# Substitutions in a minibinder against a cadherin-like domain

The target was a cadherin-like domain-containing protein from Polynucleobacter sp. 30F-ANTBAC, possibly just one domain of it.

Target sequence: VDPDDVNTVTEDTTLTVAANTGLLLNATDPEGNPLTITGYTIAGISGTQAVGSPVTIPNVGALRINADGSYSFVPVANYTGAIPVVTYVISDGQGGTDTSTLTLTM

Starting minibinder: SKKFMNRLLQALLKTGQELEEALKKYKKSKKEIEKEVKDFKNEVFDNILEFAEYLKNNPDLEDEELEKKVEKILKKIEKKLEKIKKKIEKLPQ

Every structure and binding effect described here, however believable, was computed rather than measured.

## N42G

The first candidate made the substitution N42G in the binder's second helix, where Asn42 had formed hydrogen bonds with the target's Arg64 and the backbone of its Gly52. Predicted binding was about the same, so the starting design remained the baseline, the best so far. Gly42 lost the Gly52 bond but reached Arg64 through its own backbone, which may explain why the side chain was dispensable.

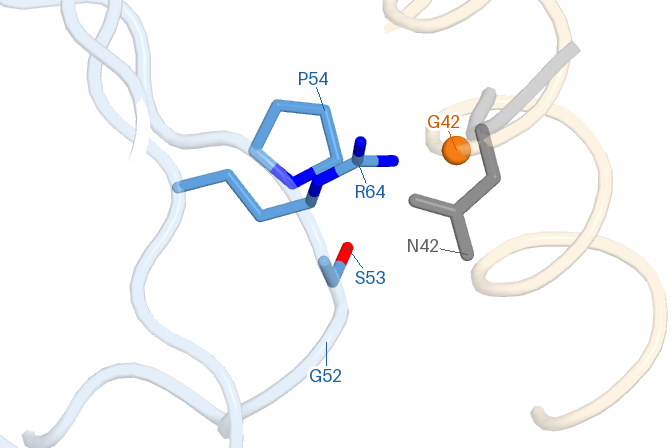
N42G near target Gly52, Ser53, Pro54 and Arg64, with the old side chain in gray, the new in orange and target residues in blue. In every panel, a dashed line is a polar contact in that particular model; the text counts only contacts that most of the models share.

## L13R + F45W

Binder Leu13, in the first helix, had rested against target Thr56. Binder Phe45, in the second, had covered target Pro54, Ala62, Arg64, Ser72 and Val74. The candidate came out level by the score, and the baseline stood.

Arg13 kept Thr56 and reached target Pro58, while Trp45 kept the old patch and added target Leu63. A larger ring apparently fitted, but extra contacts brought no net gain, and the two substitutions could have offset each other.

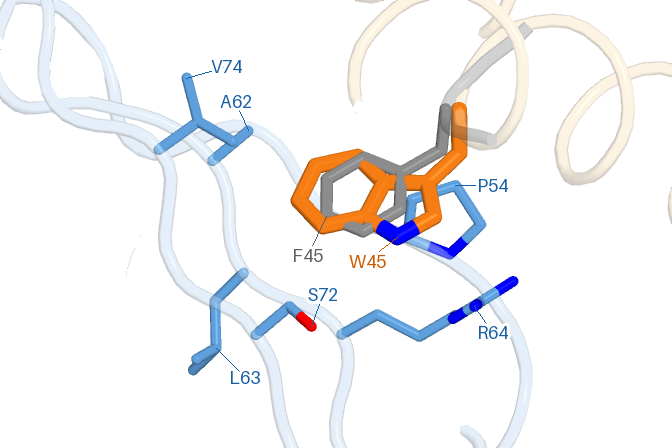
F45W with target Pro54, Ala62, Leu63, Arg64, Ser72 and Val74.

## L13Y

Here tyrosine alone replaced binder Leu13, the neighbor of target Thr56. This candidate was predicted to bind more tightly and became the baseline. Tyr13 had the same partner, so the contacts did not explain the gain. Perhaps a flat ring covered the threonine better than a branched chain.

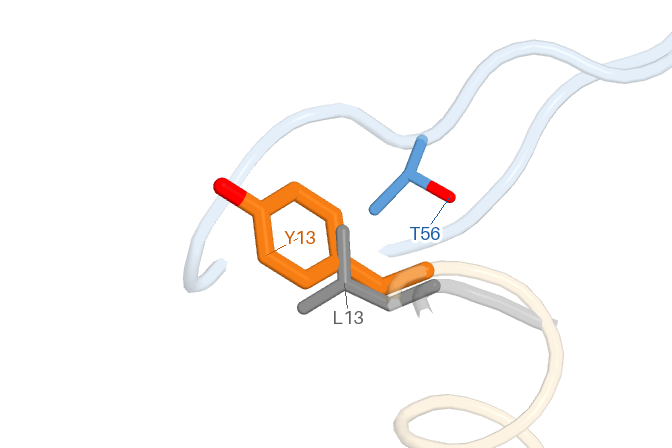
L13Y beside target Thr56.

## L49E

L49E put a negative charge in the second helix, where binder Leu49 had packed against target Ser72. The result was inferior by the score and was dropped.

Glu49 formed a salt bridge with target Arg64 and a hydrogen bond with Ser72. These look attractive, but a carboxylate must shed water to make them, and they probably did not repay that cost and the lost leucine packing.

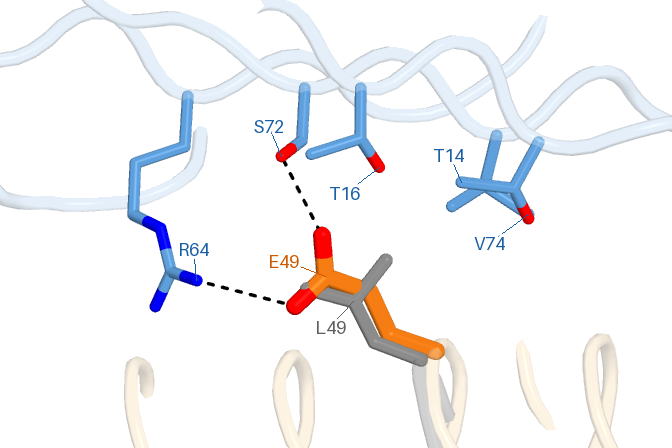
L49E among target Thr14, Thr16, Arg64, Ser72 and Val74.

## K38R + D46F

In the binder's second helix, Lys38 had lain against target Gly52, and Asp46 had formed a salt bridge with target Arg64. Replacing both gave a candidate predicted to bind more weakly, which was set aside.

Arg38 only grazed target Ser53, Phe46 found no lasting partner, and binder Leu49 slipped off target Ser72. Losing the charge pair was a plausible cause, though neither substitution was tested alone.

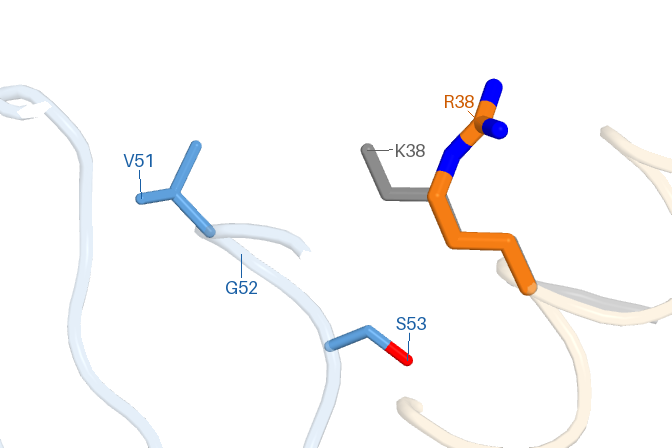
K38R near target Val51, Gly52 and Ser53.

## M5D + N6H

In the first helix, binder Met5 had only brushed target Thr14 and Val74, whereas binder Asn6 had packed against target Ala77 and hydrogen-bonded to its backbone. By the score, this pair was inferior, and the baseline held.

Asp5 made no stable contact, His6 scarcely reached target Val76 and Ala77, and binder Lys38 left target Gly52. Asparagine's small amide may have suited the exposed backbone better than a ring, although the new charge at position 5 could also have hurt.

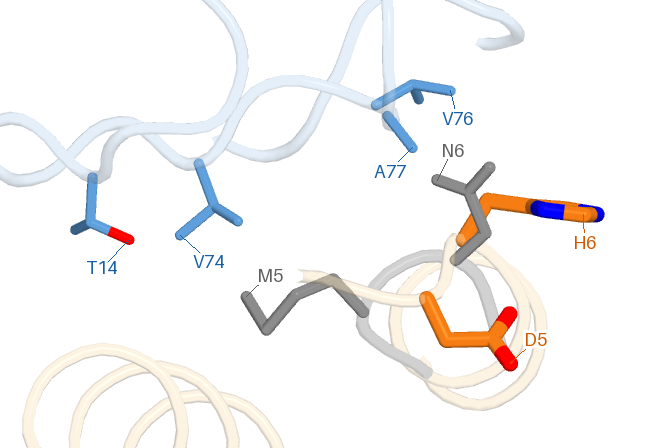
M5D + N6H with target Thr14, Val74, Val76 and Ala77.

## F45L + D46Y

This candidate changed adjacent binder residues: Phe45, spread across the target from Pro54 to Val74, and Asp46, paired with target Arg64. It was predicted to bind far more weakly and was discarded.

The complex could not be modelled with confidence, leaving no new contacts to interpret. Shrinking the central ring while removing the neighboring salt bridge may have taken away too much support at once.

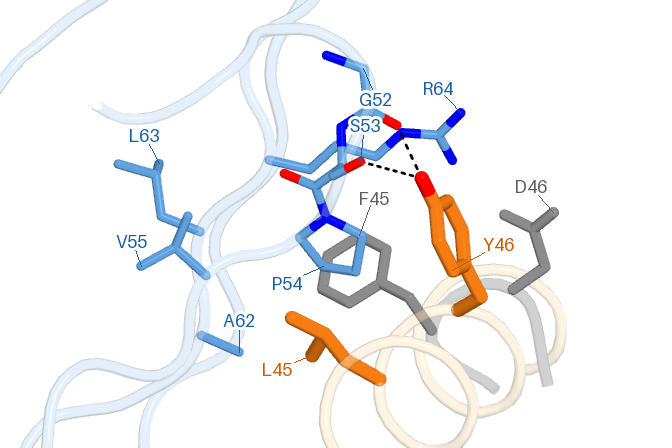
F45L + D46Y near target Pro54, Ala62, Leu63 and Arg64.

## N6L + K38L

Leucine replaced both binder Asn6, which had bonded to the backbone of target Ala77, and binder Lys38, which had touched target Gly52. The candidate proved inferior by the score and was not kept.

Leu6 made only glancing contact with target Val76, while Leu38 settled against target Ser53. A leucine side chain cannot form hydrogen bonds, so the missing Ala77 bond was a reasonable suspect, though the pairing left this unproven.

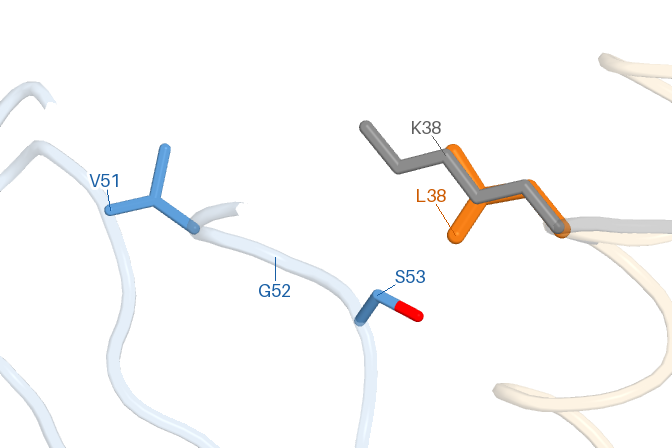
K38L beside target Val51, Gly52 and Ser53.

## L12H + Y13N

Binder Leu12 and Tyr13, in the first helix, had packed against target Pro54 and Thr56 respectively. With these more polar replacements, predicted binding was weaker, so the baseline stayed.

His12 still met Pro54, and Asn13 touched Thr56 and added a hydrogen bond to it. Elsewhere, binder Asn6 lost its bond to target Ala77, and binder Lys38 left target Gly52. The new bond may have been a poor trade for hydrophobic coverage and a slight shift in seating.

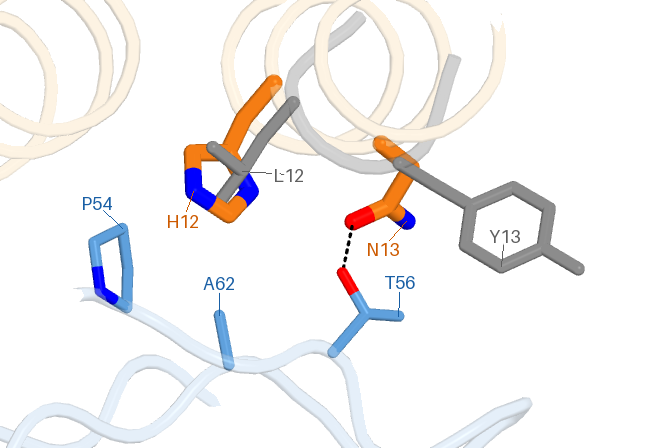
L12H + Y13N with target Pro54, Thr56 and Ala62.

## N42Y

Binder Asn42, hydrogen-bonded to target Gly52 and Arg64, now became tyrosine. The candidate was predicted to bind more weakly and went no further.

Tyr42 packed against both partners without the hydrogen bonds, and binder Lys38 lost touch with Gly52. Since glycine had been tolerated here, the ring's bulk seemed a likelier problem than the absence of the amide.

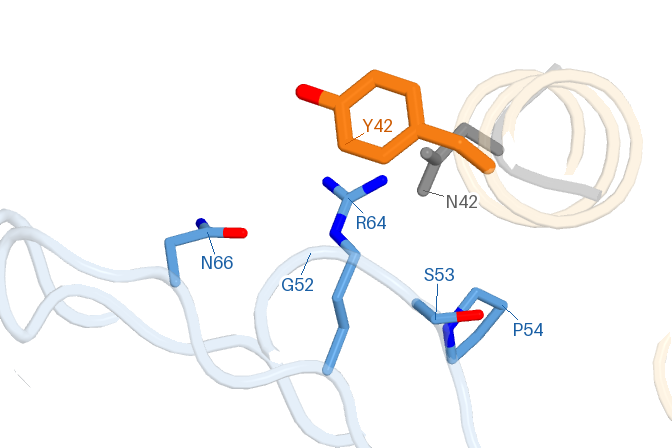
N42Y near target Gly52, Ser53, Pro54, Arg64 and Asn66.

## N57E

Binder Asn57, late in the second helix, had made no lasting contact with the target. Changing it to glutamate left the design about even by the score, and the baseline was retained. Glu57 also stayed clear of the target, which probably explained the indifference, although binder Lys38 picked up target Ser53.

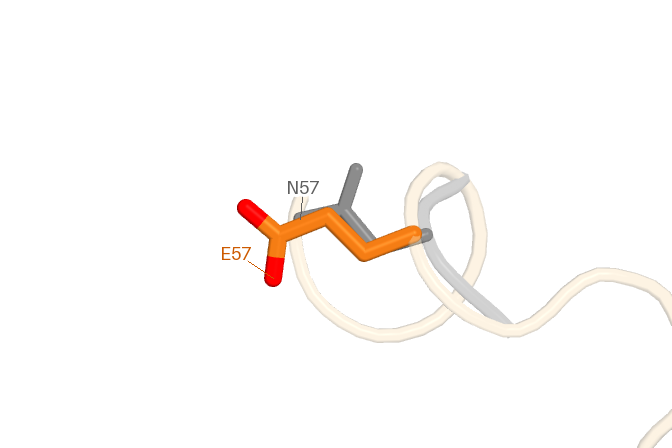
N57E, with no target residue close enough to be drawn.

## K2Y + N42G

At the start of the first helix, binder Lys2 had packed against target Asp12 and Ala77 and formed a salt bridge with Asp12. Its substitution was combined with glycine in place of binder Asn42, the partner of target Gly52 and Arg64. This candidate was superior by the score and became the baseline.

Tyr2 lay against target Asp12, Thr13, Pro75 and Ala77 and hydrogen-bonded to the Pro75 backbone. Gly42 only skimmed target Pro54 and Arg64, while binder Lys38 moved from Gly52 to target Ser53 and bonded to the backbone of target Val51. Because N42G alone had been neutral on an earlier baseline, Tyr2 was the likelier source of the gain, its ring and hydroxyl perhaps outweighing an exposed salt bridge.

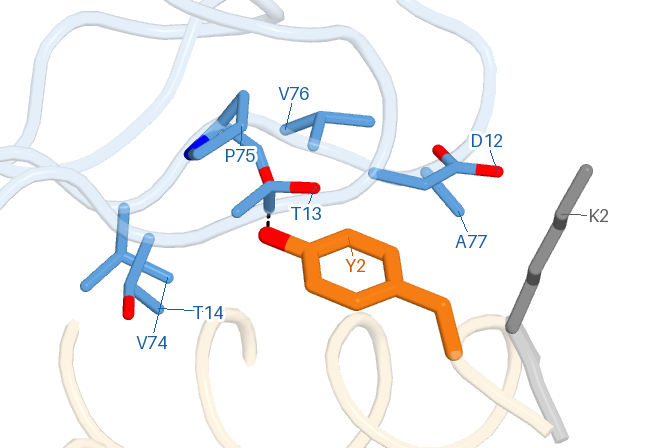
K2Y among target Asp12, Thr13, Pro75 and Ala77.

## L9S + I48V

Binder Leu9 had packed against target Val74 and Val76, and binder Ile48 had met Val74 from the second helix. With both shortened, the candidate was far inferior by the score and was rejected.

Val48 still reached Val74, but Ser9 made only faint contacts from Val74 to Ala77. The binder shifted: its Tyr2 lost target Pro75 and Ala77, its Asn6 gained target Asp12, and its Leu12 gained target Ala62 and Val74. Thinner hydrophobic cover over the valines probably unsettled the first helix.

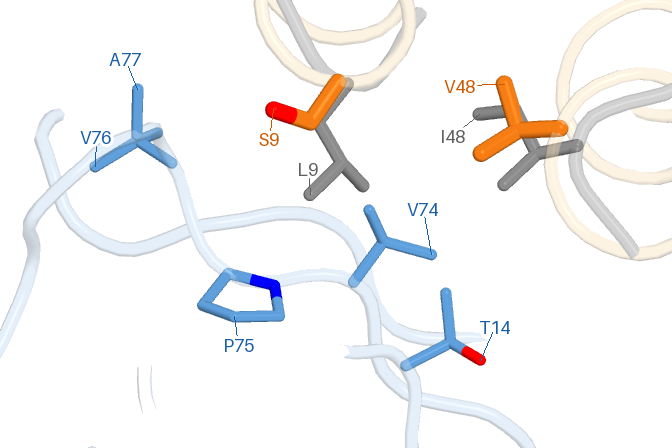
L9S + I48V near target Val74, Pro75, Val76 and Ala77, with the old binder laid onto the new pose.

## Y26H + K38L

Binder Tyr26 sat in a loop with no steady partner on the target. Binder Lys38 had been packing against target Ser53 and bonding to the backbone of target Val51. The candidate was predicted to bind more tightly, and both substitutions entered the baseline.

His26 remained off the interface, while Leu38 packed against target Ala50 and Ser53. Nonpolar packing on this loop may have helped, but an indirect effect of His26 could not be excluded. K38L had also appeared in a weaker-scoring candidate, with N6L on a different baseline, showing why a pair's outcome cannot be assigned to each member.

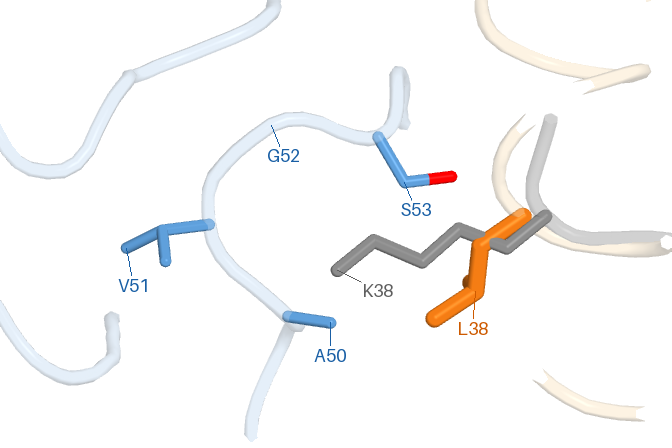
K38L with target Ala50, Val51, Gly52 and Ser53.

## L12I

Binder Leu12, resting on target Pro54, was exchanged for its isomer. Weaker binding was predicted, and leucine stayed.

Ile12 still touched Pro54, but binder Leu38 lost target Ser53 and binder Ile48 lost target Val74. Isoleucine branches closer to the backbone, and that different shape may have nudged the second helix out of position.

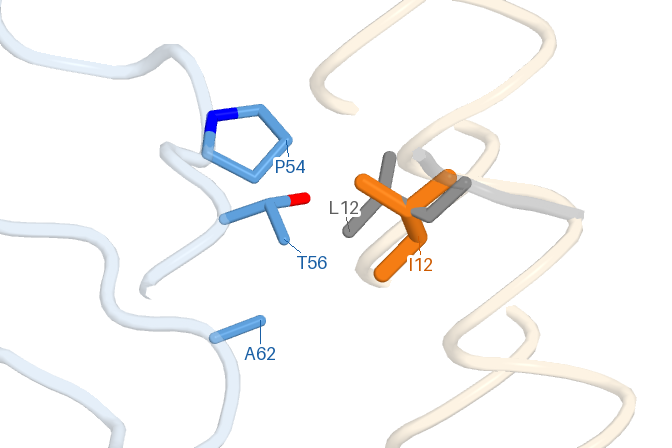
L12I beside target Pro54, Thr56 and Ala62.

## Y2S + F45Q

Binder Tyr2 had contacted target Asp12, Pro75 and Ala77, and binder Phe45 had covered target Pro54, Ala62, Arg64, Ser72 and Val74. This candidate was far inferior by the score, leaving the baseline in place.

Ser2 hardly reached Ala77. Gln45 kept Pro54 and Arg64 and hydrogen-bonded to Ser72, but abandoned Ala62 and Val74. Binder Leu38 and Lys41 gained hydrogen bonds to target Ser53 and Pro54 respectively, while binder Leu49 moved from Ser72 to target Thr14, which binder Ala52 lost. The new polar contacts apparently could not replace the aromatic packing.

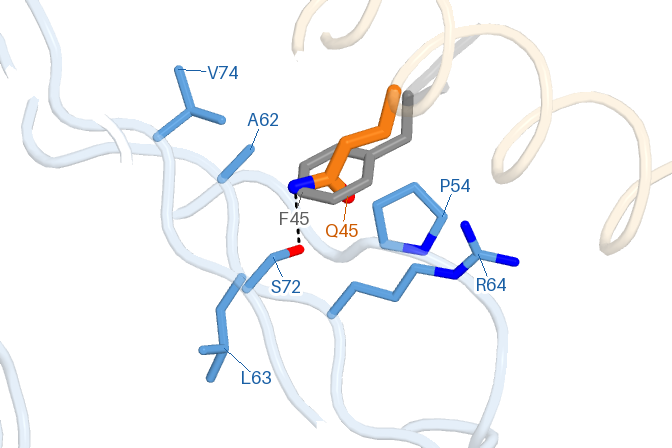
F45Q among target Pro54, Ala62, Leu63, Arg64, Ser72 and Val74.

## Y2R + F45I

The same binder residues, Tyr2 by target Pro75 and Phe45 over the central patch, became arginine and isoleucine. The candidate was predicted to bind far more weakly and was not adopted.

No reliable binding arrangement emerged. Lysine had been workable at position 2, which cast more suspicion on Ile45 than on the positive charge, though neither substitution was isolated.

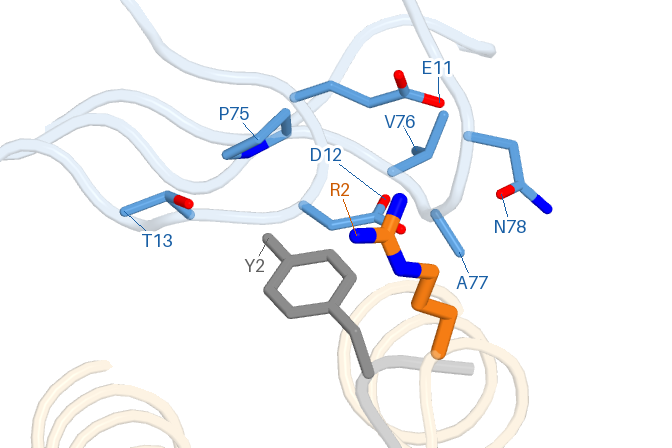
Y2R near target Asp12, Thr13, Pro75 and Ala77, with the variant laid onto the earlier design's pose.

## The final design

The best design carried K2Y + L13Y + Y26H + K38L + N42G. It was predicted to bind far more tightly than the start, with a confidently modelled interface.

Final sequence: SYKFMNRLLQALYKTGQELEEALKKHKKSKKEIEKEVLDFKGEVFDNILEFAEYLKNNPDLEDEELEKKVEKILKKIEKKLEKIKKKIEKLPQ

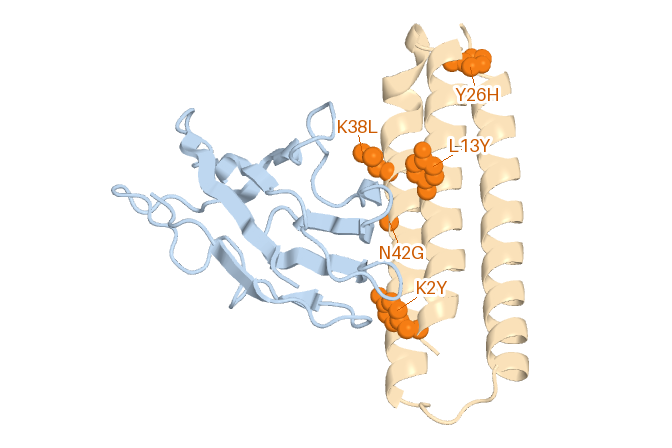
The final complex, with the target in pale blue, the binder in pale orange and side chains that differ from the start as orange spheres.

## What this target wants from a binder

The predictions favor an aromatic ring at binder position 45, over target Pro54, Ala62, Arg64, Ser72 and Val74. Tryptophan was tolerated, whereas every candidate with leucine, isoleucine or glutamine there fared far worse, always alongside another substitution.

Around that ring, they favor hydrophobic binder residues: Leu9 and Ile48 on target Val74, Leu12 on Pro54, Leu49 on Ser72 and, less certainly, Leu38 on Ala50 and Ser53. At the edges, they favor binder Tyr13 on target Thr56 and Tyr2 beside target Pro75. The polar contacts that appear worth keeping join binder Tyr2 and Asn6 to the backbones of target Pro75 and Ala77 respectively, and binder Asp46 to target Arg64.

The predictions argue against a bulky ring at binder position 42, isoleucine at 12, thinner cover over the target's valines, and giving up hydrophobic packing merely to add a hydrogen bond or salt bridge.